The target is a MarR-type helix-turn-helix domain from an unclassified Novosphingobium, a member of a well-known family of bacterial transcription regulators; the sequence shown may be one domain of a longer protein.

Target sequence: MFGEPAWDMLLELFVMRMQGSRVRIKNACIAASVPATTALRWIGLLEEHGLIIRSDDTVDHRVRWIELTDQAFHTMYDLLLEQALNDRAAAAADEPGERARSSAGGRR

The binder is a nanobody, numbered sequentially along the chain shown.

Starting design: QVQLQESGGGLVQAGGSLRLSCTVSGRISDRSAMGWFRQAAGKGREFVAAMRWGGDLGYHTDSVKGRFTISKDSAKNTMYLQMNSLKPEDTAVYYCAHREGVFPFSLSELYDNWGQGTQVTVSS

The predicted pose of the binder on its target:
Amino acid sequence: MFGEPAWDMLLELFVMRMQGSRVRIKNACIAASVPATTALRWIGLLEEHGLIIRSDDTVDHRVRWIELTDQAFHTMYDLLLEQALNDRAAAAADEPGERARSSAGGRR
Amino acid sequence: QVQLQESGGGLVQAGGSLRLSCTVSGRISDRSAMGWFRQAAGKGREFVAAMRWGGDLGYHTDSVKGRFTISKDSAKNTMYLQMNSLKPEDTAVYYCAHREGVFPFSLSELYDNWGQGTQVTVSS
Repeated sequence: MFGEPAWDMLLELFVMRMQGSRVRIKNACIAASVPATTALRWIGLLEEHGLIIRSDDTVDHRVRWIELTDQAFHTMYDLLLEQALNDRAAAAADEPGERARSSAGGRR
Repeated sequence: QVQLQESGGGLVQAGGSLRLSCTVSGRISDRSAMGWFRQAAGKGREFVAAMRWGGDLGYHTDSVKGRFTISKDSAKNTMYLQMNSLKPEDTAVYYCAHREGVFPFSLSELYDNWGQGTQVTVSS
């Protein structure tokens, strides 16, 4: 429950990057589902730890963008893949006989 | 409630090795994270390494990559930090920590349970 705003925000940025879309800071704050001042505090911490970067729009400088760093994106990708593979392995171990299973969705 | 106890610290000369252990009482979800942090005198807690409990991949801060390796033994409910090629700047109190959830690993503010710490001192 506590700490969910950071994950919810990072997951939104991950999903949007997979879709080739940029995210405005206000929409990242909405994804965190907390008051704006709390969401901005998390953004500051995440930026300090090298997980996100902020930038101004090149045309309208009142628009501010937020995105994962490349390092954070690749770490999240590896984590989500590992979790999905571990979930498949656990499910296979509980069934009679061994068989290959199609990839399941990841868990958070 | 998860409770954590570190062991394995001590005094070692530069270039030496130590292995830290973190024994966990209580059940650890495979969707949670275990991590190592350190605190040098007069400084804040610094992220060292972490892993998802249900996984095998370790994530290490750049200054320890190639020298430190996080691992676990799920049957013993124990996490390890193998520290090789130790340097005087590695001197700190090392803490193990646990949180529900996994990523991000490096924000100490997200970890709910902490050990008491074990001192590692690396002499030149």

The site is mostly helical and has two characters. One part is greasy, with the target's Trp7, Leu10, Trp42, Met76 and Leu79, plus Leu51 from a loop. The other is a polar edge holding Glu82, Gln83 and Asn86. At the start, the binder's CDR3 covers the greasy part, led by Phe103, while Arg52 in CDR2 pairs with Glu82.

Every structure and every effect on binding described here is computed by a model; none has been measured in a laboratory.

### Round 1: positions 55 and 56

Glycine 55 to phenylalanine with aspartate 56 to glycine, on the target: probable large impairment. The starting design stays the current lead. Gly55 only grazes the target's Glu82 and Asn86, while Asp56 makes a backbone hydrogen bond to Glu82. With both edits in, the model finds no reliable placement, so there are no new contacts to read. A bulky, nonpolar phenylalanine probably suits this polar edge poorly, but the pair cannot be separated.

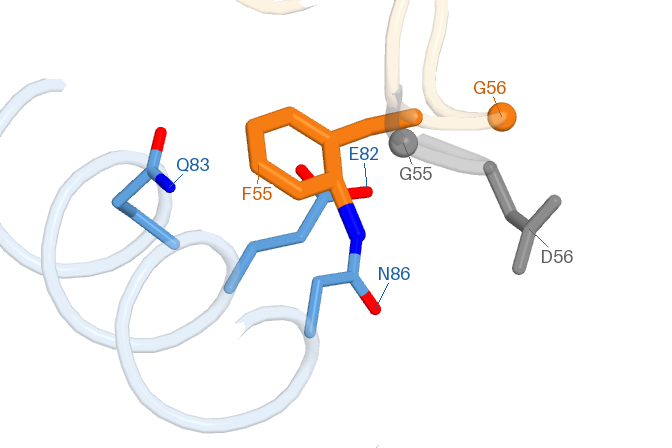
Glycine 55 to phenylalanine and aspartate 56 to glycine near the target's Glu82, Gln83 and Asn86, with the old side chains gray, the new ones orange and the target blue. Each close-up shows one of several predicted models, with close polar atoms joined by dashes; the text follows the consensus of the predictions, so the two can differ.

### Round 2: positions 31 and 57

The affinity conferred by arginine 31 to glutamine with leucine 57 to arginine is predicted to exceed that of the current lead, and both edits carry forward. In CDR1, Arg31 hydrogen-bonds to the backbone of the target's Arg108; Gln31 bonds to Gln83 instead. In CDR2, Leu57 lies against Glu82 and makes a backbone hydrogen bond to it; Arg57 turns to Asp78 and forms a salt bridge. That new charge pairing is a likely contributor, though the edits arrive together.

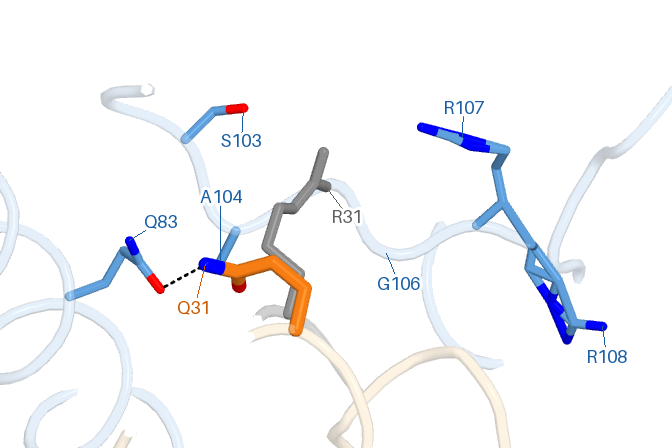
Arginine 31 to glutamine, shown with the target's Gln83 and Arg108.

### Round 3: positions 57, 104 and 106

Taken together, arginine 57 to glycine, proline 104 to isoleucine and serine 106 to arginine appear to disfavor binding strongly in the model. The current lead stands. It has Arg57 paired with Asp78, Pro104 against the target's Ala6, Leu10 and Leu51, and Ser106 hydrogen-bonded to His49. The variant has no dependable pose. Glycine has no side chain to pair with Asp78, which may be part of the loss; the shares of the other two edits are unknown.

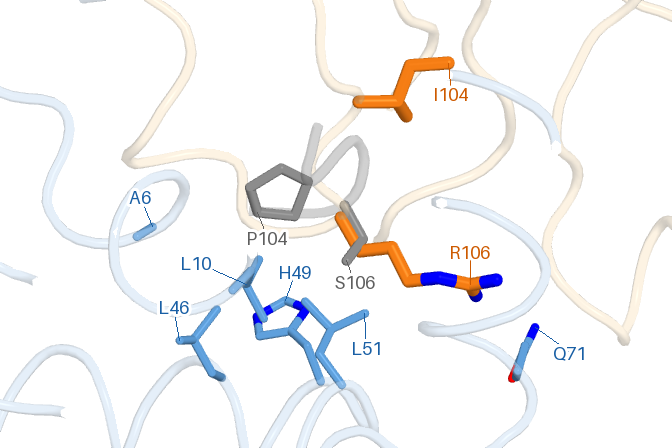
Proline 104 to isoleucine and serine 106 to arginine, laid onto the earlier design's pose beside the target's Leu10, His49 and Leu51.

### Round 4: positions 56, 101 and 103

Entry for the variant with aspartate 56 to glutamate, glycine 101 to aspartate and phenylalanine 103 to tyrosine. Predicted verdict: severely impaired binder. It is set aside. In the current lead, Asp56 bonds through its backbone to Glu82, Gly101 sits lightly by Glu4, and Phe103 is surrounded by the target's Trp7, Leu10, Ala72, Thr75, Met76 and Leu79. The variant's placement cannot be trusted. One plausible cost is the negative charge that Asp101 brings toward Glu4, but no edit is isolated.

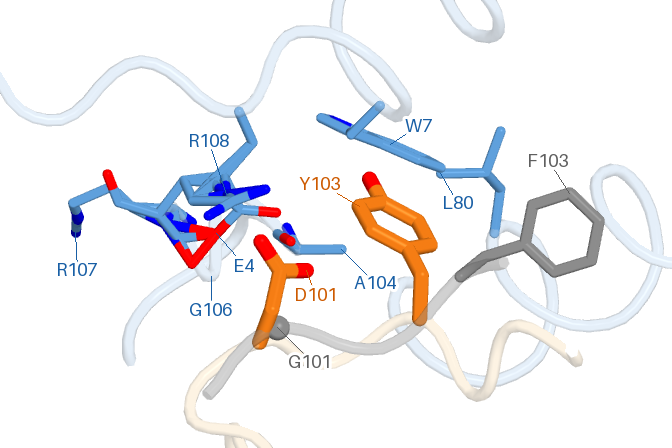
Phenylalanine 103 to tyrosine and glycine 101 to aspartate, laid onto the earlier design's pose near the target's Glu4 and Trp7.

### Round 5: positions 31 and 52

Modeling suggests that, upon glutamine 31 to proline with arginine 52 to asparagine, the binder loses much of its affinity for the target. The current lead is unchanged. Its Gln31 hydrogen-bonds to Gln83, and its Arg52 forms a salt bridge with Glu82 and a hydrogen bond to Gln83. No settled pose emerges for the variant. Asparagine is neutral and cannot replace the salt bridge, a likely but unisolated part of the loss.

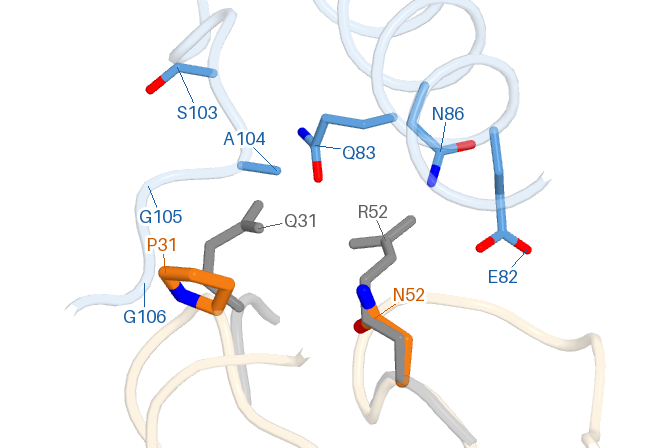
Arginine 52 to asparagine and glutamine 31 to proline, laid onto the earlier design's pose near the target's Glu82, Gln83 and Asn86.

### Round 6: positions 31 and 102

Binding of the target after glutamine 31 to arginine with valine 102 to proline is predicted to improve, and the pair becomes the current lead. Arg31 keeps the hydrogen bond to Gln83 and adds a salt bridge with the target's Asp87, a charge match that may help. In CDR3, Val102 touches Leu79, whereas Pro102 rests on Trp7. Elsewhere, Arg52 now reaches Asn86 and Glu100 meets Glu4, while Pro104 leaves Ala6 and Leu107 leaves Trp42. How the gain divides between the edits is unknown.

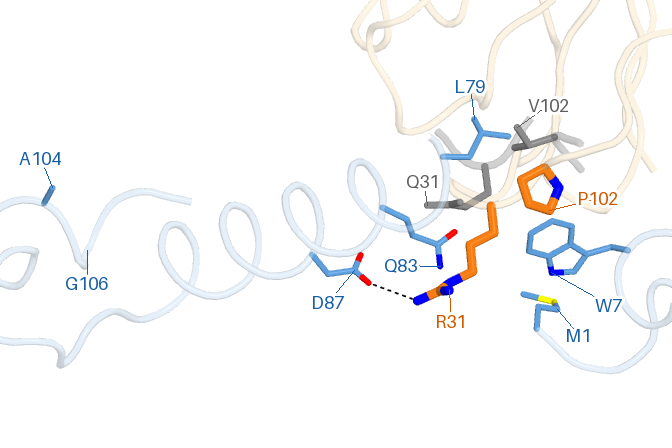
Glutamine 31 to arginine and valine 102 to proline, near the target's Trp7, Leu79, Gln83 and Asp87.

### Round 7: position 107

Leucine 107 to phenylalanine, on the target: probable large impairment. The current lead holds. Leu107 lies against the target's Leu45, Leu46 and His49; Phe107 keeps all three and adds Leu51. Meanwhile Arg31 loses its packing on Gln83, Glu100 leaves Glu4 and Pro104 leaves Leu46. As the only edit, it owns the result: phenylalanine is larger, and its bulk may disturb the neighboring contacts.

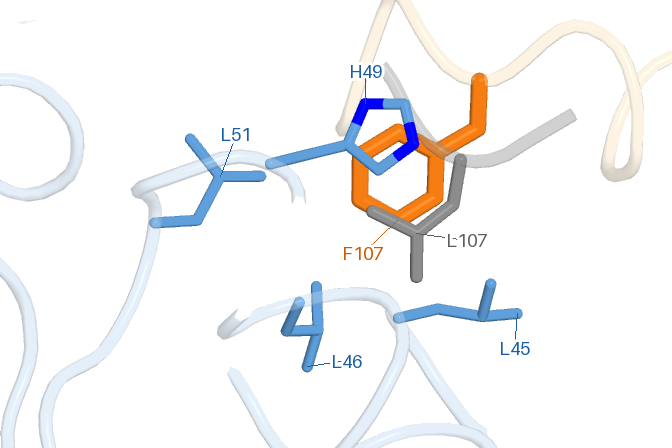
Leucine 107 to phenylalanine against the target's Leu45, Leu46, His49 and Leu51.

### Round 8: positions 52, 54 and 101

The affinity conferred by arginine 52 to glutamine, glycine 54 to tyrosine and glycine 101 to leucine is predicted to trail that of the current lead, which remains in place. Gln52 gives up the salt bridge with Glu82 and the contacts with Gln83 and Asn86, settling on Leu79. Tyr54 makes only marginal contact with Glu82 and Asn86. Leu101 does gain Glu4 and Trp7, but Arg31 loses its salt bridge with Asp87. The lost charge at position 52 is a probable factor, not a proven one.

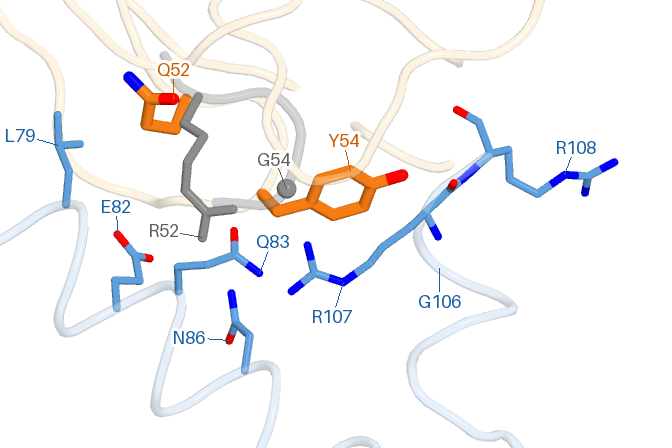
Arginine 52 to glutamine and glycine 54 to tyrosine near the target's Leu79, Glu82, Gln83 and Asn86.

### Round 9: position 110

Taken on its own, leucine 110 to methionine appears to favor binding in the model, and it carries forward. Both side chains rest on the target's Ala6 and Trp42. Around them, Phe105 gains Thr75, while Pro104 loses Leu51 and Ser106 loses its hydrogen bond to His49. The edit is isolated, so the predicted gain belongs to it, but these contacts do not explain it.

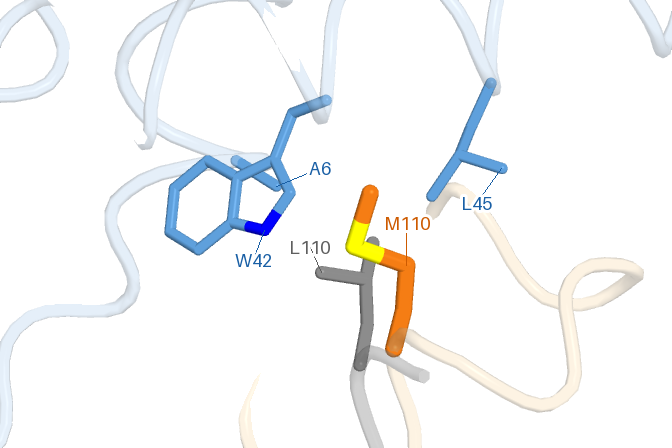
Leucine 110 to methionine beside the target's Ala6, Trp42 and Leu45.

### Round 10: positions 99, 100 and 106

Entry for the variant with arginine 99 to phenylalanine, glutamate 100 to tyrosine and serine 106 to threonine. Predicted verdict: severely impaired binder. The current lead stays. There, Arg99 forms a salt bridge with the target's Glu4, Glu100 lies against the same residue, and Ser106 has only slight contact with His49 and Leu51. The variant's pose is unreliable. Phenylalanine carries no charge to answer Glu4, which may matter most here, though three edits changed at once.

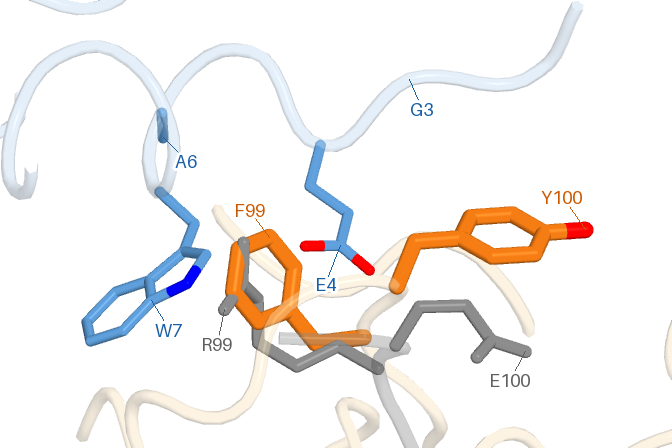
Glutamate 100 to tyrosine and arginine 99 to phenylalanine near the target's Glu4, Ala6 and Trp7.

### Round 11: positions 57 and 103

Modeling suggests that, upon arginine 57 to histidine with phenylalanine 103 to valine, the binder loses much of its affinity for the target. The edits are dropped. Arg57 holds Asp78 by a salt bridge and Glu82 by a backbone hydrogen bond; Phe103 touches seven target residues, from Trp7 and Leu10 to Met76 and Leu79. No credible pose replaces this. Valine is much smaller than phenylalanine and probably leaves the greasy pocket underfilled, but histidine 57 could share the blame.

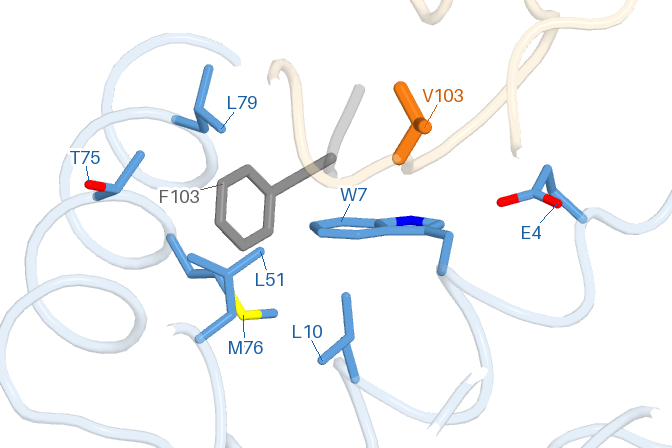
Phenylalanine 103 to valine, laid onto the earlier design's pose among the target's Trp7, Leu10, Met76 and Leu79.

### Round 12: positions 57 and 107

Binding of the target after arginine 57 to lysine with leucine 107 to valine is predicted to remain comparable, so the current lead is kept. Lys57 preserves the salt bridge with Asp78 and the backbone hydrogen bond to Glu82, as its positive charge would allow. Val107 keeps Leu45 and His49 but gives up Leu46, which Met110 now touches.

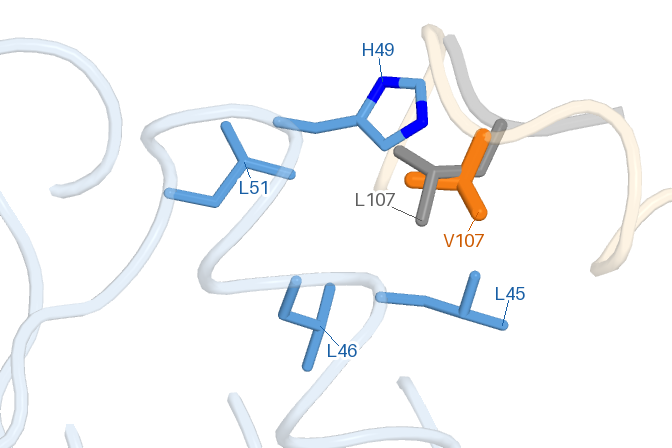
Leucine 107 to valine against the target's Leu45, Leu46, His49 and Leu51.

### Round 13: positions 54, 104 and 107

Glycine 54 to leucine, proline 104 to arginine and leucine 107 to tyrosine, on the target: probable large impairment. The current lead survives. Its Gly54 just meets Asn86, Pro104 rests on Leu10 and Leu46, and Leu107 covers Leu45, Leu46 and His49. The variant cannot be placed with confidence. Arginine 104 would bring a charge to a greasy surface, a reasonable suspect among three.

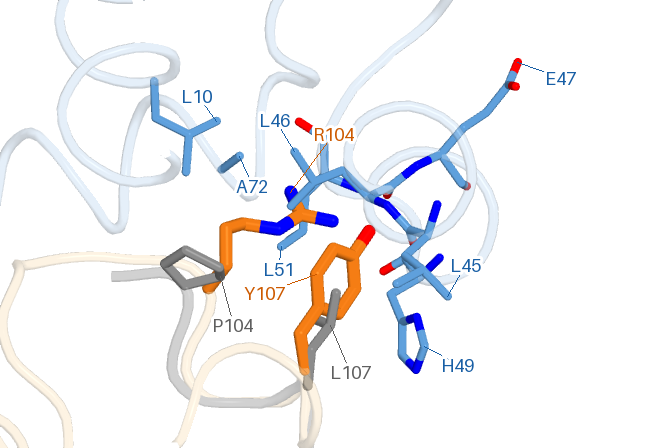
Leucine 107 to tyrosine and proline 104 to arginine, laid onto the earlier design's pose near the target's Leu10, Leu45, Leu46 and His49.

### Round 14: positions 52 and 56

The affinity conferred by arginine 52 to histidine with aspartate 56 to serine is predicted to trail that of the current lead by a wide margin; neither edit is kept. His52 loses Glu82, Gln83 and Asn86 and sits on Leu79. Ser56 retains the backbone hydrogen bond to Glu82. The missing salt bridge at position 52 is the likelier cause, though serine 56 is not cleared.

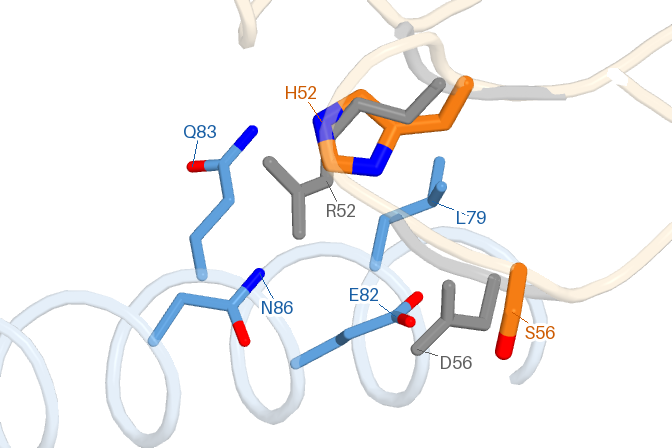
Arginine 52 to histidine and aspartate 56 to serine near the target's Leu79, Glu82, Gln83 and Asn86.

### Round 15: positions 57, 100 and 106

Taken together, arginine 57 to isoleucine, glutamate 100 to threonine and serine 106 to glutamine appear to be binding-neutral in the model. The current lead is retained. Ile57 loses the salt bridge with Asp78 but keeps its backbone hydrogen bond to Glu82 and lies against that residue. Thr100 still meets Glu4, and Gln106 stays marginal. The retained contacts may explain the tie, although opposing effects could also cancel.

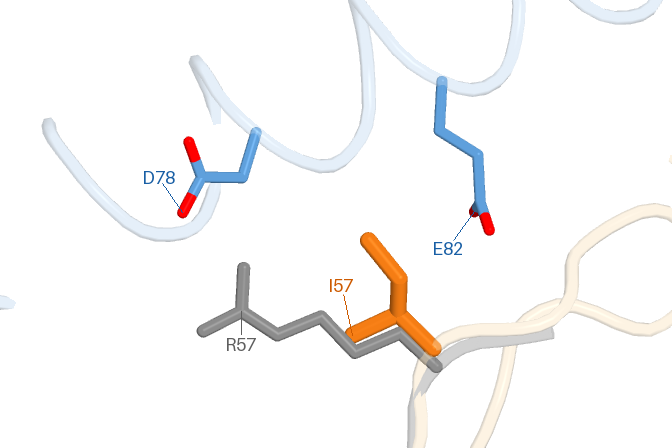
Arginine 57 to isoleucine beside the target's Asp78 and Glu82.

### Round 16: positions 30, 59 and 107

Entry for the variant with aspartate 30 to serine, tyrosine 59 to tryptophan and leucine 107 to isoleucine. Predicted verdict: improved binder. All three edits carry forward. Position 30 has no steady target contact before or after. Trp59 holds the same Thr75 and Leu79 as Tyr59, and Ile107 the same Leu45, Leu46 and His49 as Leu107. Tryptophan's larger aromatic surface may help, but the contact pattern does not explain the gain or assign it.

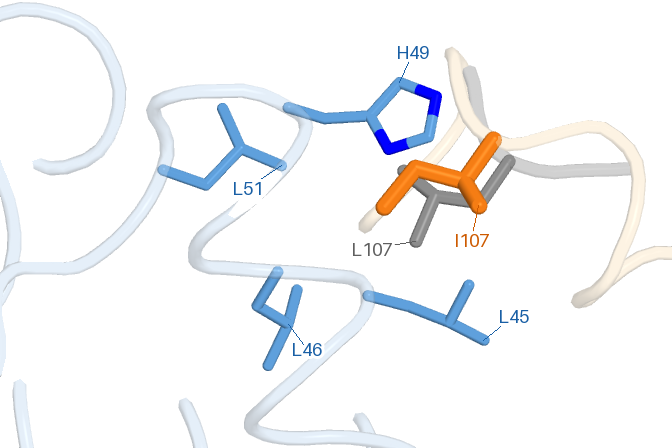
Leucine 107 to isoleucine against the target's Leu45, Leu46, His49 and Leu51.

### The best design and what the target wants

The Round 16 design is the overall best, predicted to bind far better than the start, with a confident modelled interface.

Final design: QVQLQESGGGLVQAGGSLRLSCTVSGRISSRSAMGWFRQAAGKGREFVAAMRWGGDRGWHTDSVKGRFTISKDSAKNTMYLQMNSLKPEDTAVYYCAHREGPFPFSISEMYDNWGQGTQVTVSS

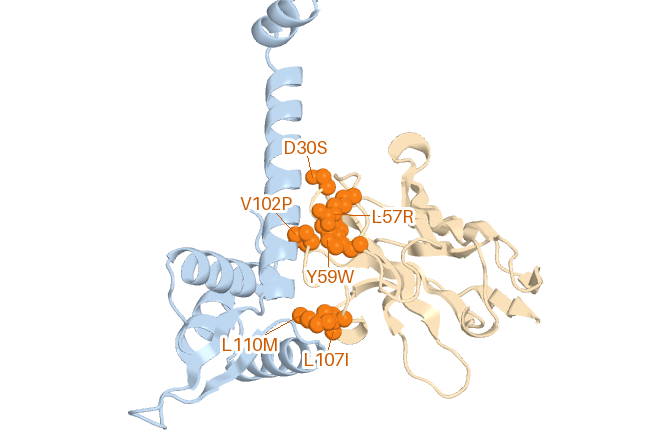
The whole final complex, with the target pale blue, the binder pale orange and the side chains that differ from the start as orange spheres.

The predictions favor a binder that fills the greasy patch and answers the acidic residues beside it. Phe103 is the center of the first task; tyrosine and valine there appear only in failed combinations. Position 107 favors a mid-sized aliphatic side chain: isoleucine sits in the best design and valine in a tie, while phenylalanine alone is costly. Methionine suits 110, and proline fits at 102 and 104, with tryptophan at 59.

For the second task, keep Arg52 facing Glu82; asparagine, glutamine and histidine all coincide with losses. Arg31 can pair with Asp87 and Arg99 with Glu4. Position 57 is more forgiving: arginine, lysine and even isoleucine appear in designs that hold up, whereas glycine and histidine appear only in failures. Asp56 is best left alone, since every change there accompanies a large loss, though never in isolation.

Avoid aromatic bulk at 107, charge at 104 and neutral replacements at 52. The evidence is firmest for 107 and 110, where single edits were modelled; elsewhere, testing edits one at a time would sharpen these lessons.